User: The target is a DUF2218 domain-containing protein from Gammaproteobacteria: MPVSTASATIATTDASRLIKRLCTHWAHKLEVEFDATQARIAFDAHTVARLSAGASALEARIEAPDEARLRRYQDVVANHLHRMARGETLEIGWQPGTRAD

The starting design is a 92-residue minibinder: SKELLRRLLAALEEAAERGEEIGKVAEEIRRVLRSSDDAEDFLGPDDPPRIFEKYGILDLYDFYLDHGEEASAEELIERFEEAEEAVRERLQ

A model of the two together, with the target as the first chain:
Amino acid sequence: MPVSTASATIATTDASRLIKRLCTHWAHKLEVEFDATQARIAFDAHTVARLSAGASALEARIEAPDEARLRRYQDVVANHLHRMARGETLEIGWQPGTRAD
Amino acid sequence: SKELLRRLLAALEEAAERGEEIGKVAEEIRRVLRSSDDAEDFLGPDDPPRIFEKYGILDLYDFYLDHGEEASAEELIERFEEAEEAVRERLQ
Repeated sequence: MPVSTASATIATTDASRLIKRLCTHWAHKLEVEFDATQARIAFDAHTVARLSAGASALEARIEAPDEARLRRYQDVVANHLHRMARGETLEIGWQPGTRAD
Repeated sequence: SKELLRRLLAALEEAAERGEEIGKVAEEIRRVLRSSDDAEDFLGPDDPPRIFEKYGILDLYDFYLDHGEEASAEELIERFEEAEEAVRERLQ
């Protein structure tokens, strides 16, 4: 069954801090696993965000059961990242998930 | 973890004994914690960082996220007490 996916490469020098802030915030409500460079956030059984921290970028990927859920959680993740960035302007451009077809 | 959030609330309530405006923040956070029961309300008006943003003290929520595990209760309380004037100014 196909999964709708989207990804973003977000230029930042604070990717690990963003992961820590975002995951600490959501750990009260969601199943979250993270360390300084990787994160997995389960919004529900079929909707998951994954984050990866590099020195100059945060990589984000969302998987969802359909396009409506995907768009909703694109907004949820982006809005929270903007809030956690606090004075750093993030450019978040979601691209459709690329499957090696 | 839930323990870290409980420490946040406890520090808020302690500071609220000496700060009327911080008391308003504590009341809103307490209401959310008593009523929150699902994961879908990430962006609602009752989302804790939205409450901190409403009162102009989002820096304090960021400090909690960054340093809450290492901070003592006294450090958290002091920062909330220092925020009283900022909250008052926001509410004007």

Where does it sit?

Reply: On a mostly helical target surface, where basic Lys20, Arg21, Arg83 and Arg86 accompany His25, His28, His80 and hydrophobic Trp26, Phe43, Val76 and Met84. All structures and outcomes here come from computation, not measurement.

User: What happens to the binder with isoleucine in place of Val32 and proline in place of Phe42?

Reply: Predicted affinity falls. Val32 has no steady contact, but Phe42 lies against the target's Trp26, Leu30, Phe43 and Val76. The mutant cannot be placed reliably, so the cause is unclear.

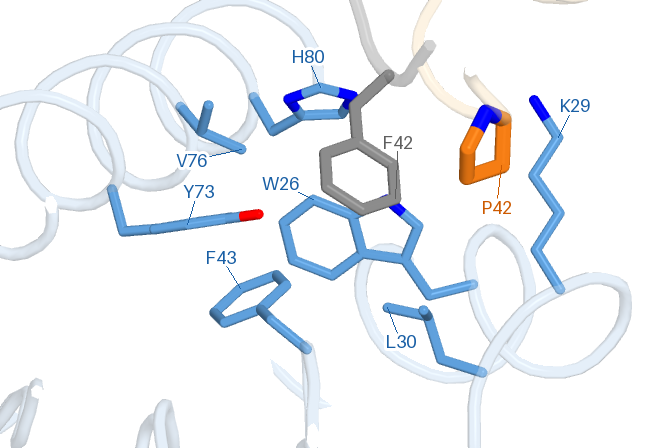
Proline in place of Phe42, overlaid on the earlier pose near target Trp26 and Phe43, with the old side chain gray, the new orange and target residues blue. In every panel, a dashed line is a polar contact in that particular model; only those that persist from model to model count as bonds in the text.

User: Aspartate in place of Pro49, with proline in place of Leu65?

Reply: The calculation disfavors them. Pro49 meets target His25 and Arg83, while Leu65 nestles among Arg21, Thr24, His25 and Met84. No dependable pose emerges; proline may distort the binder's fourth helix.

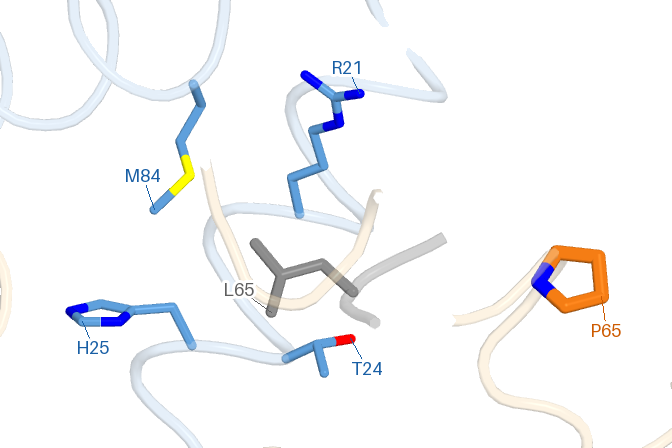
Proline in place of Leu65, overlaid on the earlier pose near target His25 and Met84.

User: Phenylalanine in place of Leu4, with isoleucine in place of Leu43?

Reply: These are predicted to diminish binding. Leu4 grazes target Thr24, and Leu43 rests against Val76, Asn79 and His80. Both replacements stay hydrophobic, suggesting a shape problem, but their placement is uncertain.

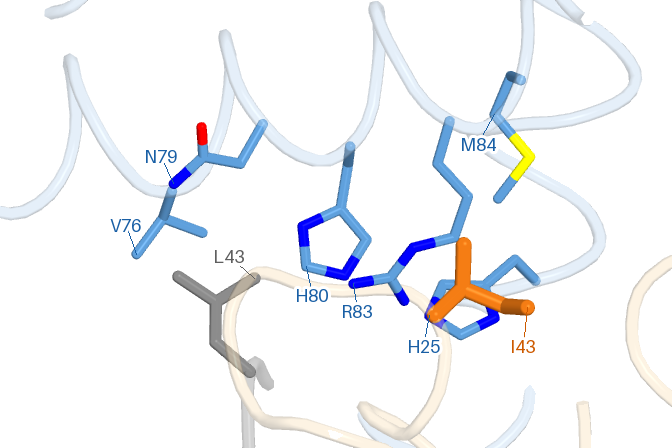
Isoleucine in place of Leu43, overlaid on the earlier pose near target Val76 and His80.

User: Proline in place of Phe42, with aspartate in place of Leu43?

Reply: Predicted affinity rises sharply, making this the running best. Pro42 packs against target Phe43 and Tyr73, while Asp43 trades leucine's packing for a hydrogen bond to target His80. Binder Ser1, Pro48 and Tyr64 gain contacts with target Ala27, His28 and Thr24, respectively, although Asp62 loses its salt bridge to target Arg21. A stiffer, more polar loop may reseat the binder, but neither mutation can be credited alone.

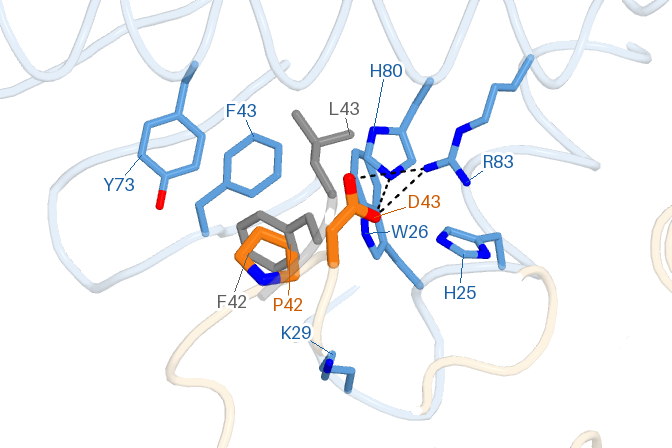
Proline and aspartate in place of Phe42 and Leu43, near target Phe43, Tyr73 and His80.

User: Keeping both, what about aspartate in place of Glu40?

Reply: Predicted affinity falls. Glu40 has no steady partner, and the shorter aspartate only brushes target Tyr73. The cost may be indirect: binder Tyr64 leaves target Thr24, and binder Arg50 approaches the target's like-charged Arg83.

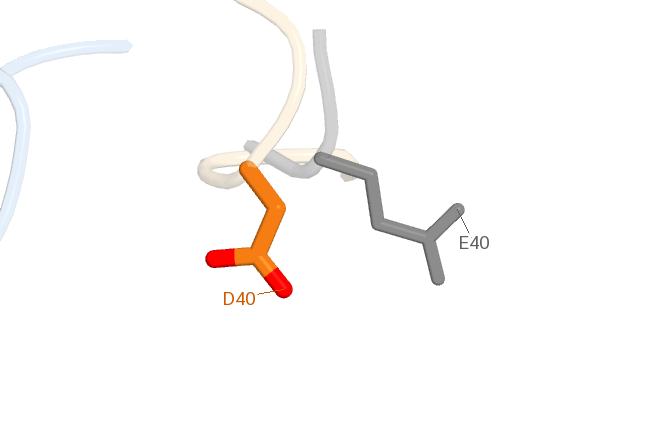
Aspartate in place of Glu40, with no target residue near enough to draw.

User: Alanine in place of Leu65?

Reply: It is strongly disfavored by the calculation, with no reliable pose. A methyl group probably cannot fill leucine's space among target Arg21, Thr24, His25 and Met84.

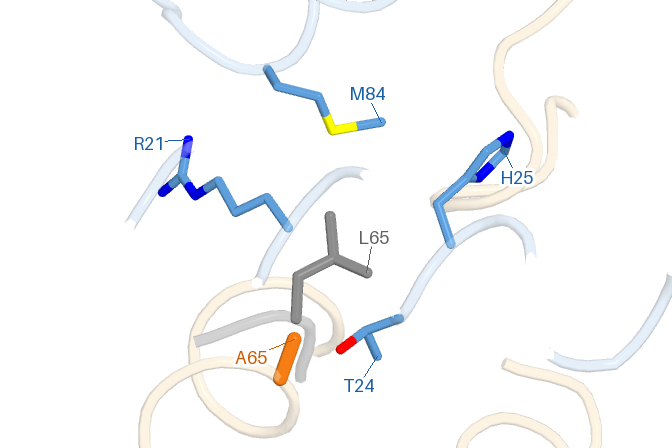
Alanine in place of Leu65, overlaid on the earlier pose near target Thr24 and Met84.

User: Isoleucine in place of Val32, by itself?

Reply: This is predicted to diminish binding. Either side chain just skims target His28, so the contacts do not explain the result.

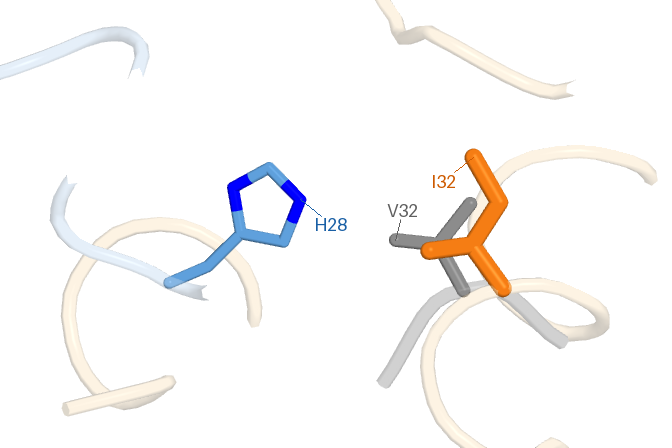
Isoleucine in place of Val32, near target His28.

User: Threonine in place of Glu70?

Reply: Predicted affinity falls steeply. Glu70 forms a salt bridge with target Lys20, whereas short, neutral threonine finds no lasting contact. That charge pair appears important.

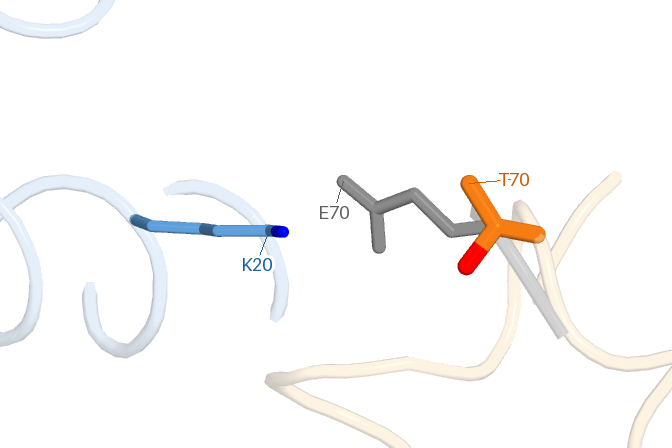
Threonine in place of Glu70, near target Lys20.

User: Glutamate in place of Ala39, with serine in place of Tyr61?

Reply: The calculation heavily disfavors this mutant and leaves its position uncertain. Ala39 grazes target Lys29, and Tyr61 hydrogen-bonds to target His25. Serine is probably too short for that bond, though either mutation could contribute.

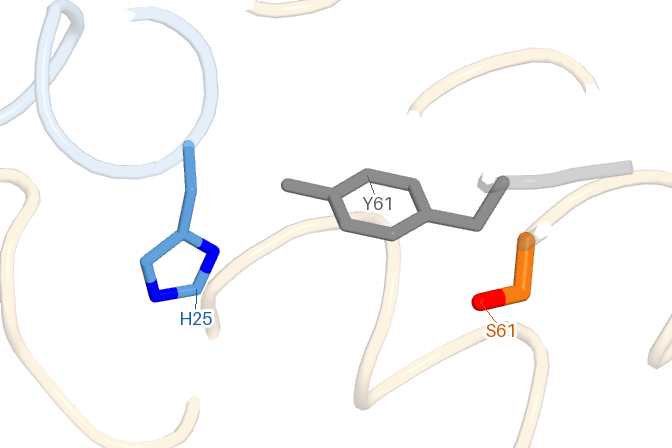
Serine in place of Tyr61, overlaid on the earlier pose near target His25.

User: Alanine in place of Pro49, with isoleucine in place of Leu65?

Reply: Together they are predicted to diminish binding greatly. Ala49 loosens proline's contact with target His25. Ile65 retains target Arg21 and Thr24 but loses His25 and Met84, perhaps because branching nearer the backbone fits this spot poorly.

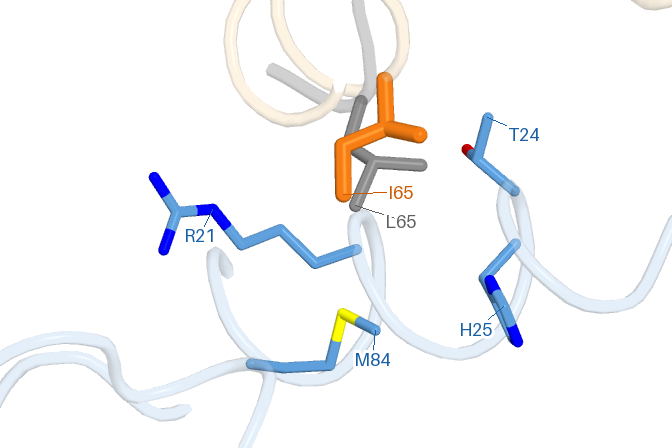
Isoleucine in place of Leu65, near target Arg21, Thr24, His25 and Met84.

User: Glutamate in place of Leu58, with tryptophan in place of Leu65?

Reply: Predicted affinity falls sharply, and no trustworthy pose remains. Leu58 only brushes target Arg86, whereas Leu65 is closely surrounded. Tryptophan may be too bulky there, though its effect is not isolated.

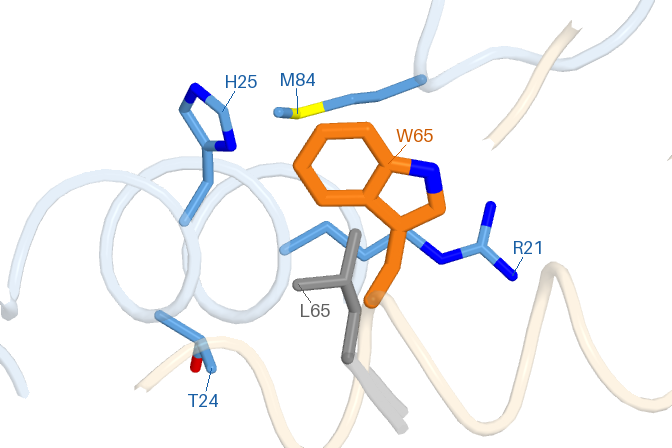
Tryptophan in place of Leu65, near target His25 and Met84.

User: Isoleucine in place of Lys2, with serine in place of Asp59?

Reply: The pair is strongly disfavored by the calculation. Lys2 lies against target His28, and Asp59 lightly touches target Arg86. Altered packing or lost negative charge could matter, but the mutant's placement is too uncertain to tell.

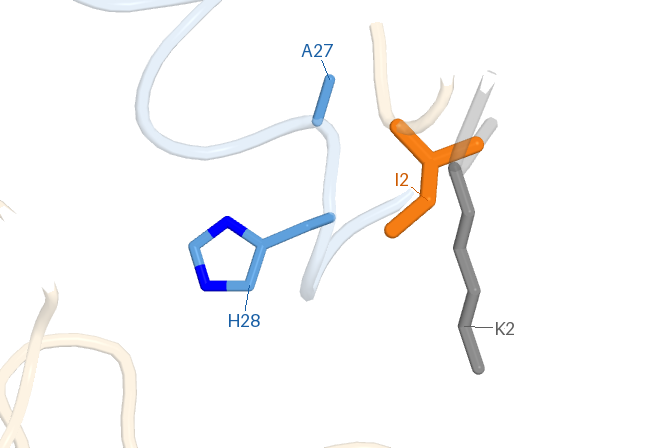
Isoleucine in place of Lys2, near target Ala27 and His28.

User: Proline in place of Ala39, with serine in place of Asp62?

Reply: Predicted affinity falls a long way. Position 39 makes only glancing contacts either way, while Ser62 gives up aspartate's packing and its salt bridge to target Arg86. Contacts with target Ala27 and His28 also disappear, and new polar contacts from binder Asp43 and Asp47 apparently cannot compensate.

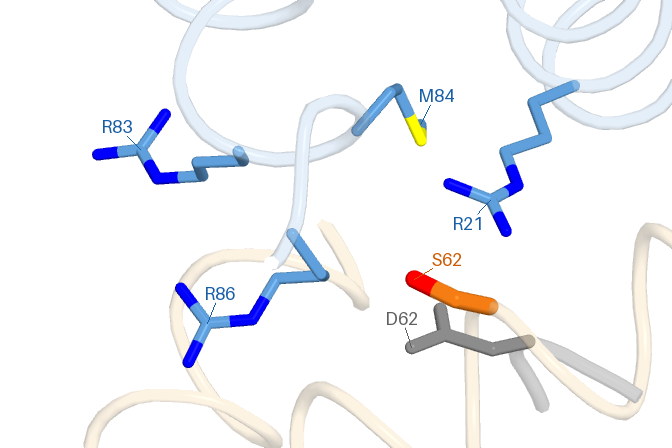
Serine in place of Asp62, near target Arg21 and Arg86.

User: Alanine in place of Pro49, by itself?

Reply: This is predicted to boost binding and becomes the running best. Alanine touches target His25 more lightly than proline, but binder Asp47 gains a salt bridge to target Arg83. That may outweigh binder Arg50 nearing the same arginine and Tyr64 leaving target Thr24. It also implicates Ile65 in the earlier pairing.

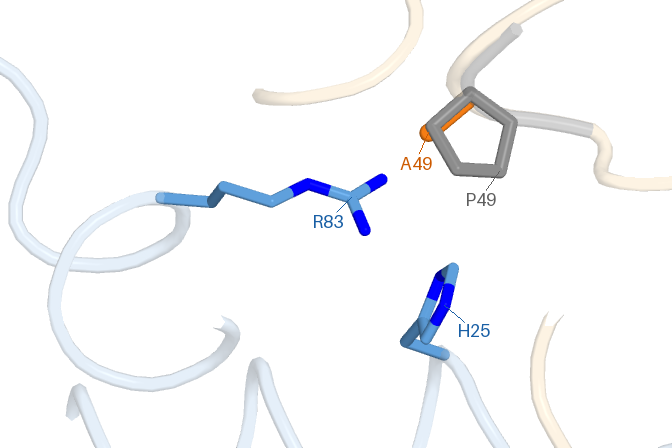
Alanine in place of Pro49, near target His25 and Arg83.

User: Carrying Ala49 forward, what about tyrosine in place of Asp62 and tryptophan in place of Asp66?

Reply: The calculation strongly disfavors them. The aspartates form salt bridges, Asp62 with target Arg86 and Asp66 with target Arg17 and Arg21. Bulky neutral rings cannot, which may explain why no convincing pose appears.

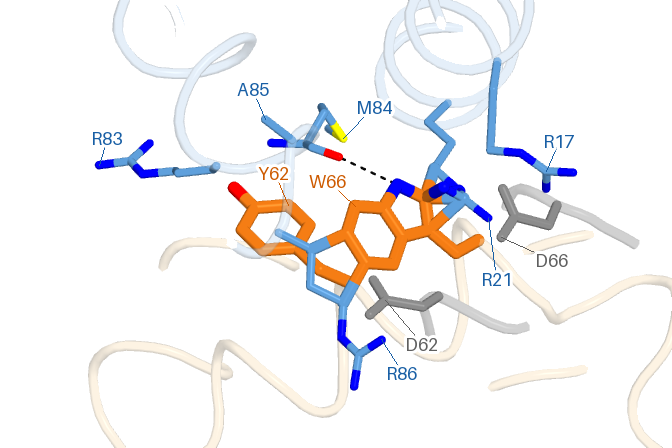
Tyrosine and tryptophan in place of Asp62 and Asp66, near target Arg17, Arg21 and Arg86.

User: Valine in place of Ser1, with histidine in place of Lys2?

Reply: Predicted affinity falls steeply. Ser1's backbone hydrogen bond to target Ala27 gives way to packing, while His2 keeps lysine's contact with target His28. The missing bond may contribute, though the mutations' effects cannot be separated.

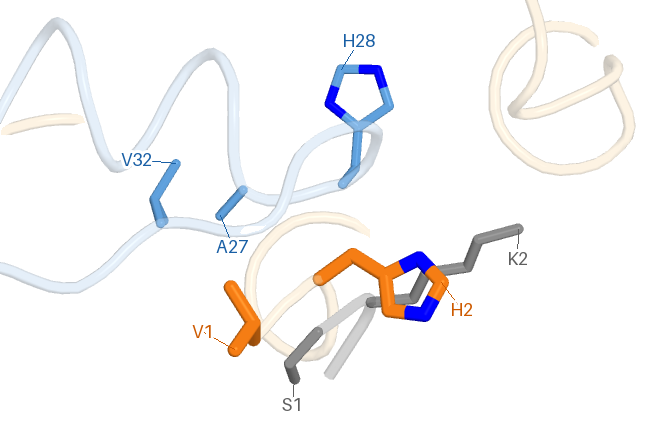
Valine and histidine in place of Ser1 and Lys2, near target Ala27 and His28.

User: Aspartate in place of Gly44, with valine in place of Leu65?

Reply: This mutant is predicted to diminish binding greatly and has no dependable pose. Gly44 just grazes target Lys29 but may give the loop needed flexibility, while valine may fall short of leucine's reach toward target His25 and Met84.

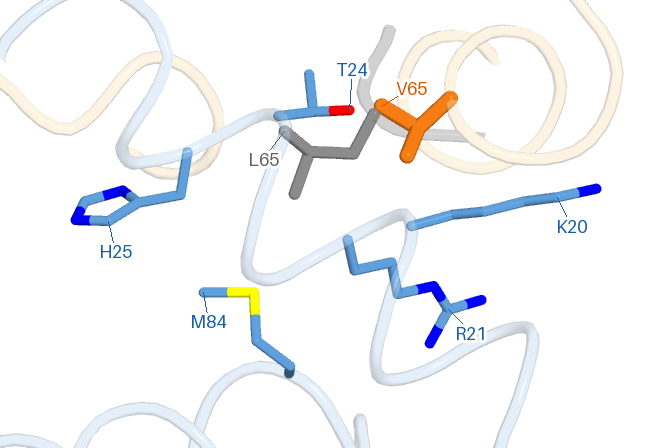
Valine in place of Leu65, overlaid on the earlier pose near target His25 and Met84.

User: Isoleucine in place of Val32, with asparagine in place of Asp46?

Reply: Predicted affinity rises, giving a new running best. Position 32 still skims target His28, as Asp46 does before the change, but Asn46 forms backbone hydrogen bonds with target His28 and Lys29. Binder Tyr64 regains target Thr24, while Asp43 loses its bond to target His80. Asn46 seems the likelier contributor, since Ile32 alone is disfavored, albeit in an earlier design.

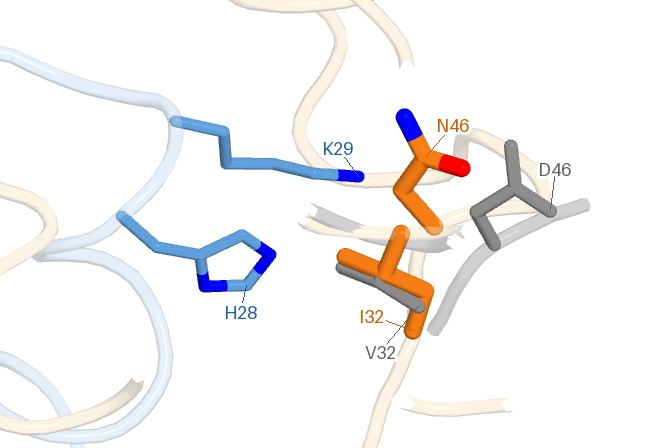
Isoleucine and asparagine in place of Val32 and Asp46, near target His28 and Lys29.

User: Which design is best overall?

Reply: That mutant, carrying Ile32, Pro42, Asp43, Asn46 and Ala49. The calculation strongly favors it over the start and models its interface confidently. Its sequence: SKELLRRLLAALEEAAERGEEIGKVAEEIRRILRSSDDAEDPDGPNDPARIFEKYGILDLYDFYLDHGEEASAEELIERFEEAEEAVRERLQ

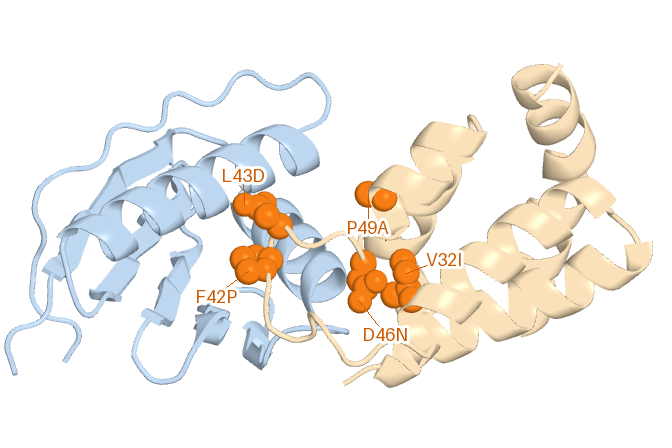
The final complex, target pale blue and binder pale orange, with side chains differing from the start as orange spheres.

User: What does this target want from a binder?

Reply: The predictions favor a helix with leucine at 65, set among target Arg21, Thr24, His25 and Met84. Around it, they favor acidic side chains at 62, 66 and 70 facing target Arg86, Arg17, Arg21 and Lys20, with binder Tyr61 reaching target His25.

In the loop, they favor Pro42 paired with Asp43, the proline finally resting against target Trp26, Phe43, Tyr73 and Val76. They also favor alanine at 49, Asn46 together with Ile32, and Ser1 and Lys2 beside target Ala27 and His28.

They argue against neutralizing those helix acids or reshaping Leu65: every mutant replacing that leucine is disfavored, although only alanine is examined alone.